Q: The target is a DUF2505 domain-containing protein from Actinomycetes: MANHADIDVTLDNSPAKVHQALASNEYWTYLAENLSDPAGEVVSFDASGDNVEVELNQKMPTDALPDAVKSMVKSDLTVNRRITWGPLSGDAASATVNAEVKGFPVSFTGTQDLTASGEGAALATGVDVVVNVPMMGAMLEPKVAEAVKAIFEREAKLLDEYAGRN

The starting design is an 80-residue minibinder: DEDEDEEEVAEKIFIRYQLIFMIPVIIAFLYQKLIKVFEQKGGMSEEEYKEKAEKEQKKIEKFMEELDKVEEEVAEEANN

A model of the two together, with the target as the first chain:
Amino acid sequence: MANHADIDVTLDNSPAKVHQALASNEYWTYLAENLSDPAGEVVSFDASGDNVEVELNQKMPTDALPDAVKSMVKSDLTVNRRITWGPLSGDAASATVNAEVKGFPVSFTGTQDLTASGEGAALATGVDVVVNVPMMGAMLEPKVAEAVKAIFEREAKLLDEYAGRN
Amino acid sequence: DEDEDEEEVAEKIFIRYQLIFMIPVIIAFLYQKLIKVFEQKGGMSEEEYKEKAEKEQKKIEKFMEELDKVEEEVAEEANN
């Protein structure tokens, strides 16, 4: 059974301003550069159709690992993320999110929902974490889900900061 | 002699959550490798099998110890 995380964040900016950011390549570049150090990258961005299609790589800061274990990590730890945002309709929009850790048995899948909240917006995120190893996976999934929640919370803050700039 | 500002404290906390992400992911990978060692037992000597399995098990133990430490730090910060 996959472990689930729910993240609910209130944004100061309206759904229209937030969605305008999500529909721009500049926002996703800003996110990739500011969500992690070392900076990630936008692999592709396509807003030419009905949806916004984004693929990005987020690099995890393996240099921050404790010295006791750092030398055992031979490769970088890259999260490949694929996001599809639908159009804004009636101050609401929805997304699918999919992520995998390249070369590791960990993935996430879920949705995001953008709605109006007062003069601002609400961003509701629901994701299922899968750690695909027998027995041990169930033990590790809650820990990964806790961290994923914190990462999505930081991401929502960056989105709101960007959207506020216009 | 200057106080840490709120942004520096928030970044330190976020880094610990990134550790809580990375360490279990690495443990999962190491455990997958250990399973593969068990599956490949017939293609190696008993000594080689034992050495490979113990090596991976010890790495997993070290990462688990470090995870416990990071989780403890996060729990202490949440209470302060």

How does it sit on the target?

A: All structures and binding effects here are computed predictions, not measurements. The binder's first helix lays Phe21, Met22, Val25 and Ile26 into a hydrophobic surface that includes target Met60, Leu77, Val101 and Val144. Its second helix covers target Val69 and Met72. Binder Glu11 and Glu71 form salt bridges with target Arg154 and Lys143, respectively. This design is the first incumbent, the best so far, from which each step is made and against which it is judged.

Q: What does Ile15Arg+Ala28Val do?

A: It brings a large predicted loss. In the incumbent, binder Ile15 grazes target Pro61 and Ala64, and binder Ala28 rests against target Pro105. The variant cannot be placed reliably, so its contacts are unknown. Either the new charge or valine's branched bulk could be responsible.

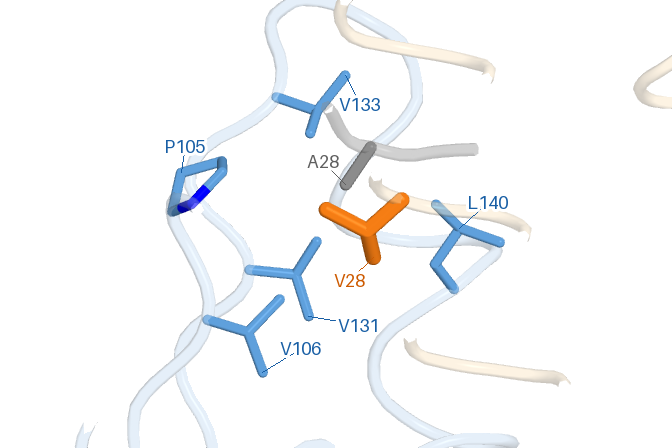
Ala28Val, with the old side chain gray, the new one orange, and target Pro105, Val106, Val131, Val133 and Leu140 blue. These views use one predicted model apiece and draw its polar contacts as dashes; some don't hold up in repeat predictions, and the text doesn't count them.

Q: And Ala28Tyr by itself?

A: The predicted loss is large, again with no dependable binding geometry. Alanine offers target Pro105 only a methyl group, and there may be no room for an aromatic ring.

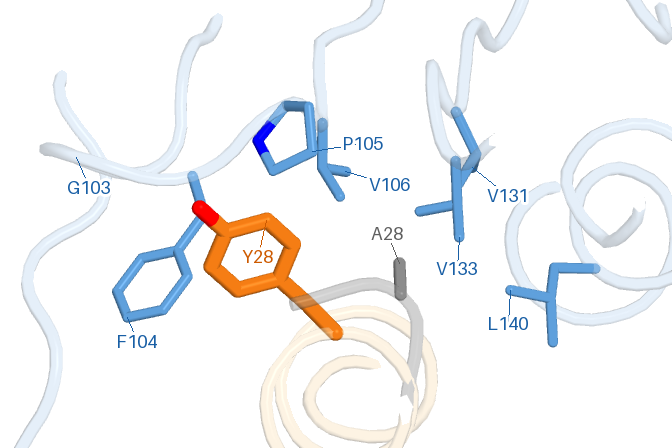
Ala28Tyr with target Gly103, Phe104, Pro105, Val106, Val131, Val133 and Leu140.

Q: How does Ala28Asp fare?

A: It too gives a large predicted loss and leaves the binder's placement uncertain. Aspartate would bring charge to the nonpolar patch around target Pro105. Valine, tyrosine and aspartate are all bigger than alanine, so limited space is a plausible common cause.

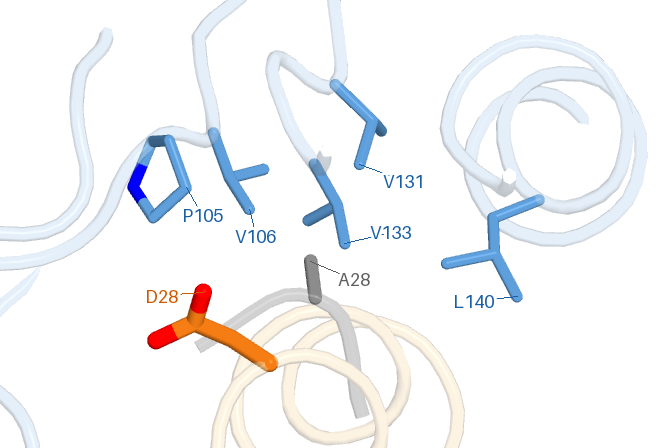
Ala28Asp with target Pro105, Val106, Val131, Val133 and Leu140.

Q: What about Glu77Leu?

A: That is a predicted gain, and the variant becomes the incumbent. Binder position 77, on the second helix, has no lasting target contact with either side chain. Elsewhere, binder Ile15 settles against target Pro61 and Ala64. Leucine might stabilize the helix or help by removing negative charge, but the contacts offer no direct explanation.

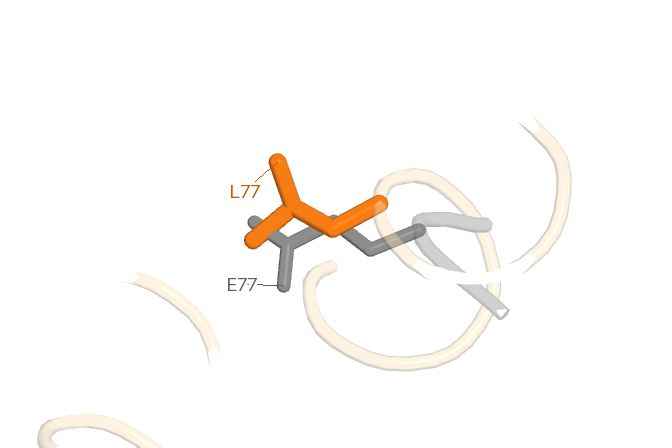
Glu77Leu, with no target residue near enough to draw.

Q: What happens with Leu67Lys?

A: A loss is predicted, so the incumbent stays. Leu67, on the binder's second helix, leans against target Lys143, probably along its hydrocarbon stem. The new lysine loses that contact, perhaps through charge repulsion. The first helix finds some new contacts, but its Phe21 leaves target Val79 and Val101.

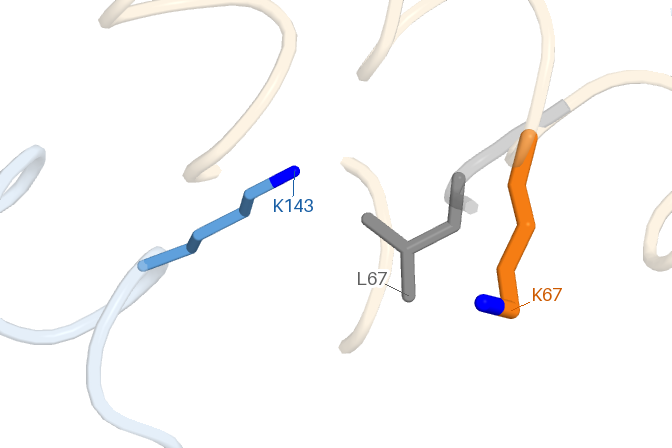
Leu67Lys with target Lys143.

Q: How does Leu19Ile+Ile26Leu compare?

A: Predicted binding is about the same, and neither substitution is kept. Binder residue 19 retains target Ala64 but releases Leu65. Binder residue 26 trades target Leu65 and Leu77 for Met72, Val73 and Phe104. One set of hydrophobic contacts seems to compensate for the other.

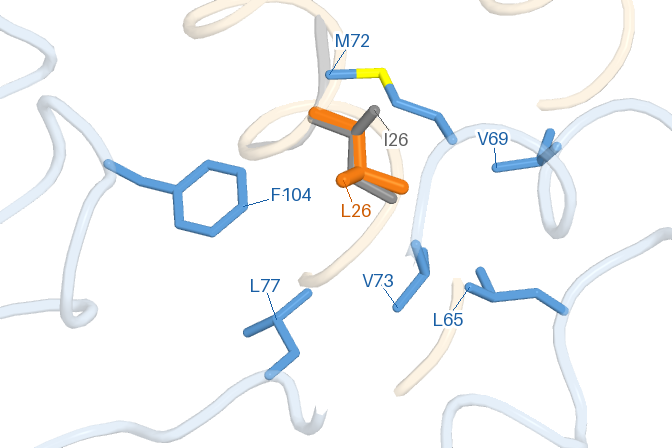
Ile26Leu with target Leu65, Val69, Met72, Val73, Leu77 and Phe104.

Q: What comes of Ala10Asp?

A: The prediction is essentially unchanged, and alanine stays. Both side chains at this first-helix position only brush target Arg154. An opposite charge nearby apparently adds little when no salt bridge forms.

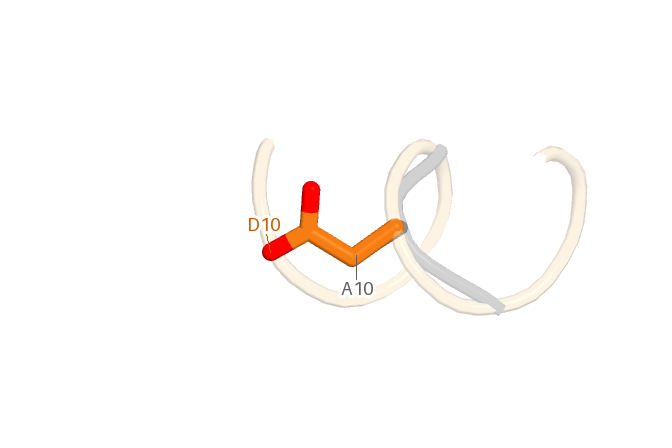
Ala10Asp, with no target residue close enough to show.

Q: And Phe63Leu?

A: It is predicted to be neutral and is not adopted. Binder Phe63 covers target Val69, Met72 and Val73 from the second helix. Leucine keeps Val69 and Met72, while binder Ile26 picks up target Val73, which may offset the missing ring.

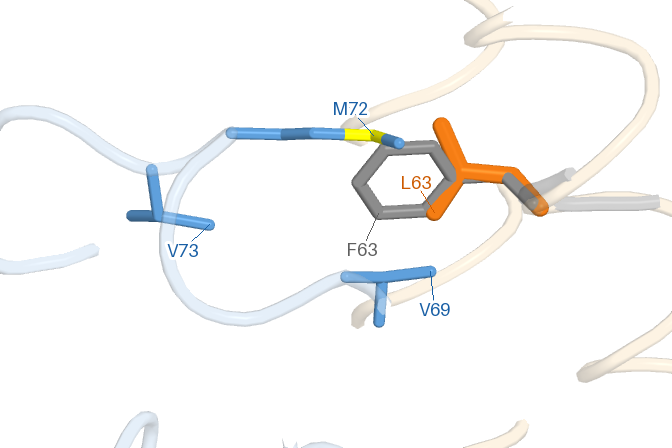
Phe63Leu with target Val69, Met72 and Val73.

Q: What does Leu67Val do?

A: A large predicted loss follows. Valine fails to keep leucine's contact with target Lys143. Despite some new contacts elsewhere, binder Glu11 loses its salt bridge to target Arg154, and binder Phe14 leaves target Ile151. Valine is shorter and less suited to a helix. Together with the lysine result, this suggests the position needs both reach and nonpolar character.

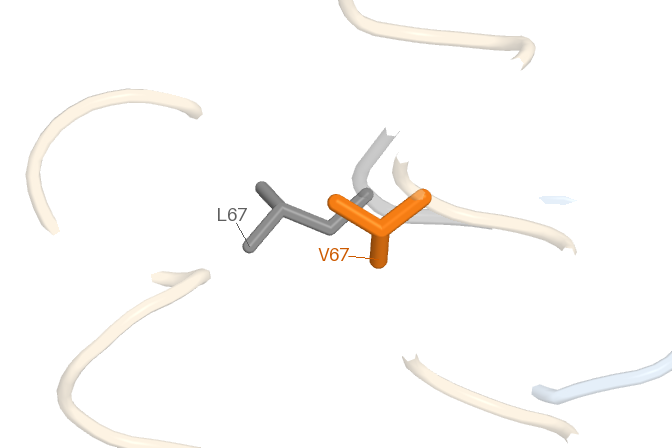
Leu67Val, with the old binder laid onto the new pose and no target residue near enough to draw.

Q: How about Phe21Leu+Ile23Leu?

A: The pair produces a large predicted loss. In the incumbent, binder Phe21 fills a pocket lined by target Met60, Val79, Val101, Phe108, Val144, Ala147, Val148 and Ile151. Leucine reaches only Met60, Val144 and Ala147 of these. Binder residue 23 goes from skimming target Leu65 and Pro66 to resting on Leu65. An underfilled pocket is the likelier cause, though the substitutions are not separated.

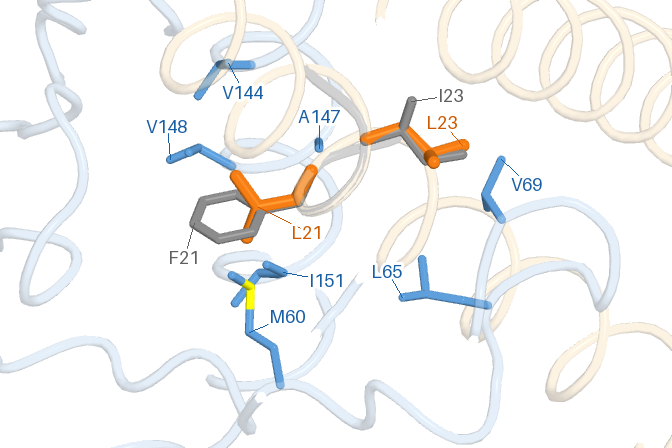
Phe21Leu+Ile23Leu with target Met60, Leu65, Val69, Val144, Ala147, Val148 and Ile151.

Q: What is the effect of Lys62Ile?

A: No appreciable change is predicted, so lysine remains. On the binder's second helix it lies against target Val69 and Met72, whereas isoleucine meets only Met72. Lysine's hydrocarbon stem may already supply the nonpolar surface useful here.

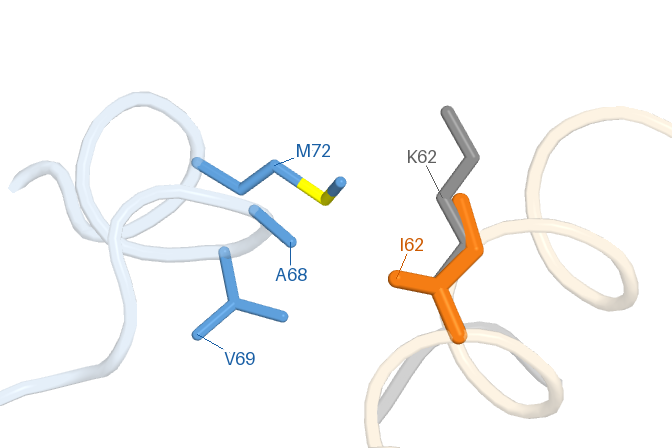
Lys62Ile with target Ala68, Val69 and Met72.

Q: And Ile35Val?

A: The prediction is level with the incumbent, which stands. Binder Ile35 touches Pro134 in a target loop, and the shorter valine has no persistent contact. That interaction therefore seems to contribute little.

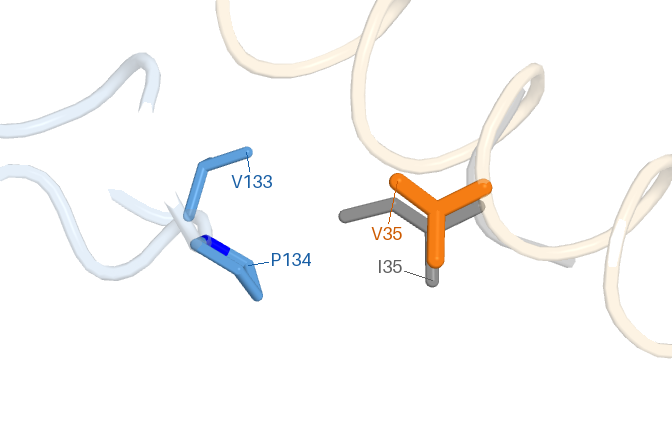
Ile35Val with target Val133 and Pro134.

Q: What happens with Pro24Leu+Val25Ser?

A: This step yields a predicted gain, and both substitutions join Glu77Leu in the incumbent. Binder Pro24 contacts target Leu140 and Val144, while leucine contacts Lys143 and Val144. Binder Val25 presses against target Leu77, Val101, Phe104 and Val106, which serine only grazes. Binder Gln18 also gains a hydrogen bond to the backbone of target Leu35, while binder Ile15 slips off target Pro61 and Ala64. Replacing a mid-helix proline restores a backbone hydrogen-bond donor and may relax the first helix, but neither substitution can be credited alone.

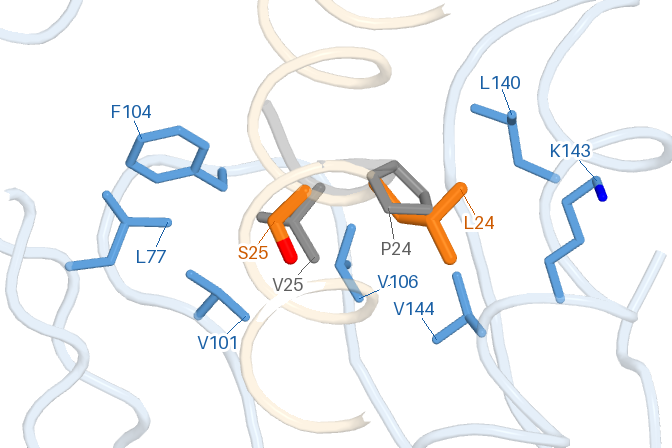
Pro24Leu+Val25Ser with target Leu77, Val101, Phe104, Val106, Leu140, Lys143 and Val144.

Q: How does Phe29Leu fare?

A: Predicted binding holds steady, and the substitution is not carried forward. Binder Phe29 lies against target Phe104; leucine keeps that partner and adds target Pro105. Hydrophobic contact appears sufficient here without a pairing of aromatic rings.

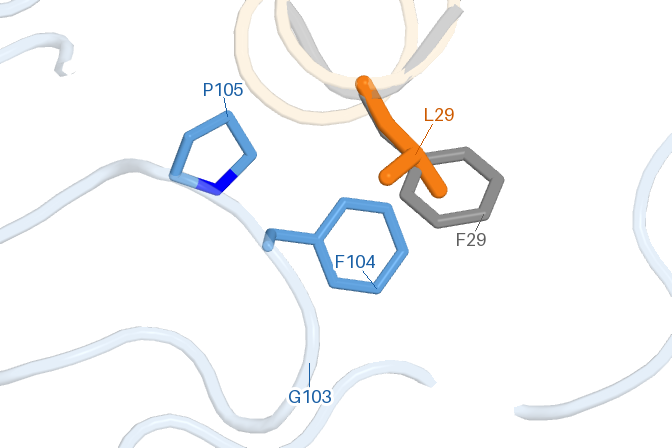
Phe29Leu with target Gly103, Phe104 and Pro105.

Q: What about Phe21Tyr+Ser25Asp?

A: The result is a large predicted loss. In the incumbent, binder Phe21 occupies its hydrophobic pocket, and binder Ser25 lightly touches target Leu77, Val101, Phe104 and Val106. The variant has no trustworthy bound arrangement. Burying a hydroxyl or a carboxylate without a polar partner is costly, so either substitution, or both, could be to blame.

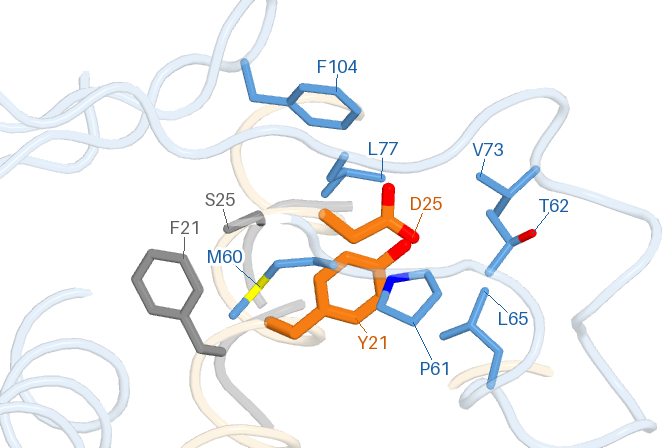
Phe21Tyr+Ser25Asp laid onto the earlier design's pose, with target Met60, Pro61, Thr62, Leu65, Val73, Leu77 and Phe104.

Q: And Met64Asn+Glu66His?

A: Neither a gain nor a loss is predicted, and the incumbent is retained. Binder position 64 has no stable target contact before or after. Binder Glu66 meets target Pro66 and Val69, while histidine keeps only Pro66. This part of the second helix seems tolerant.

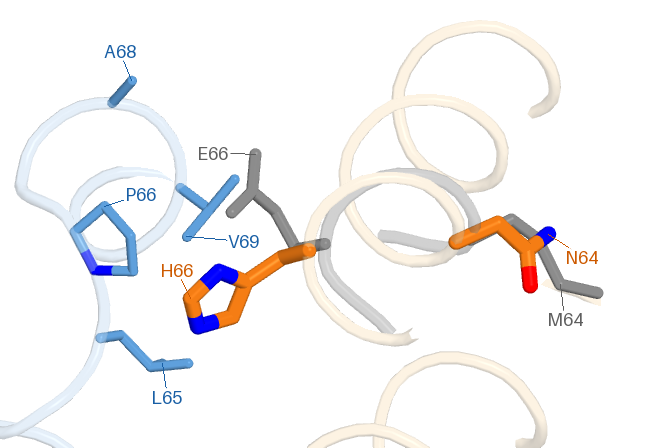
Met64Asn+Glu66His with target Leu65, Pro66, Ala68 and Val69.

Q: What does Glu7Gln do?

A: It makes little predicted difference and is left out. Glu7, early in the binder's first helix, sits near the similarly charged target Glu161. Glutamine removes that pairing and forms no lasting contact. The repulsion is presumably weak, perhaps screened by water.

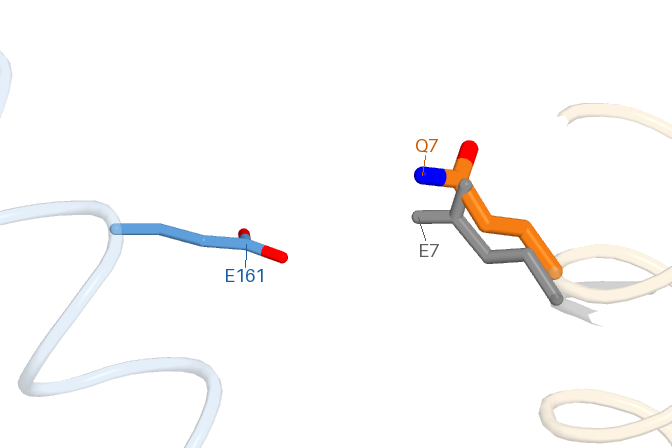
Glu7Gln with target Glu161.

Q: How does Leu19Ile fare alone?

A: It roughly ties with the incumbent in predicted binding, so leucine stays. The side chain switches from target Leu65 to Ala64. Binder Lys62 and Glu66 gain target Ala68, while binder Met22 loses target Leu77, among other shifts that appear to balance out.

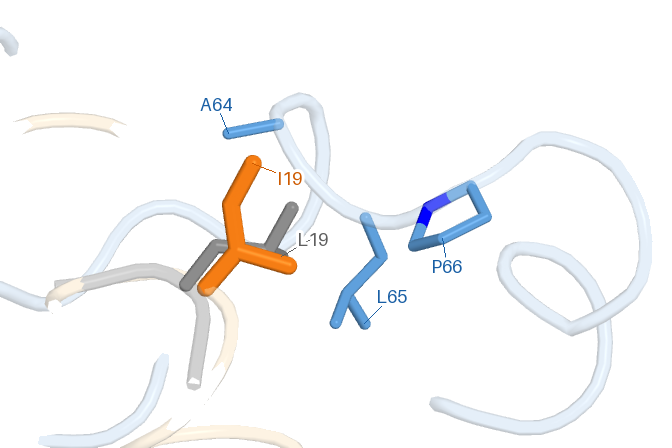
Leu19Ile with target Ala64, Leu65 and Pro66.

Q: Which design is best overall?

A: The one carrying Pro24Leu+Val25Ser+Glu77Leu, a predicted gain over the start with a confidently modelled interface: DEDEDEEEVAEKIFIRYQLIFMILSIIAFLYQKLIKVFEQKGGMSEEEYKEKAEKEQKKIEKFMEELDKVEEEVAELANN

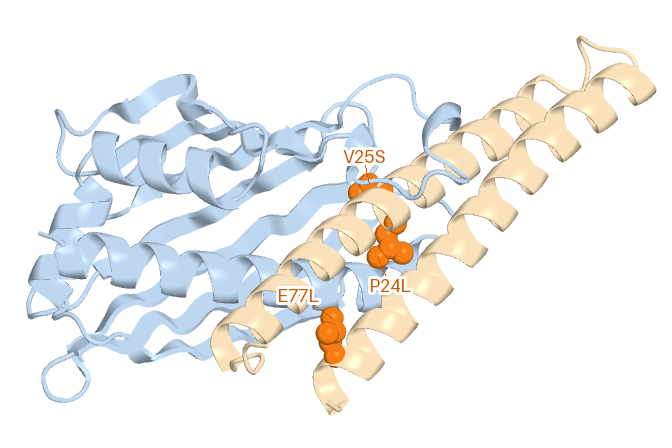
The final complex, with the target pale blue, the binder pale orange and the side chains of Pro24Leu+Val25Ser+Glu77Leu as orange spheres.

Q: What does this target want from a binder?

A: The predictions favor a hydrophobic helical face centered on binder Phe21, whose ring sits among target Met60, Val79, Val101, Phe108 and Val144. Binder Met22 and Ile26 extend that face over target Leu65 and Leu77. They favor a small alanine at binder position 28, beside target Pro105, and leucine paired with serine at binder positions 24 and 25. Leucine is also preferred at binder positions 67 and 77, although neither steadily touches the target in the final model.

Around this core, binder Glu11 and Glu71 pair with target Arg154 and Lys143, and binder Tyr17 and Gln18 hydrogen-bond to target Glu146 and the Leu35 backbone, though no step tests these directly. Binder positions 7, 10, 19, 26, 29, 35, 62, 63, 64 and 66 tolerate the substitutions tried without predicted benefit.

The predictions argue against bulk or charge at binder position 28, and against lysine or valine at 67. Less certainly, because the evidence comes from paired substitutions, they disfavor shrinking binder Phe21, giving it a hydroxyl, or placing an acid at position 25.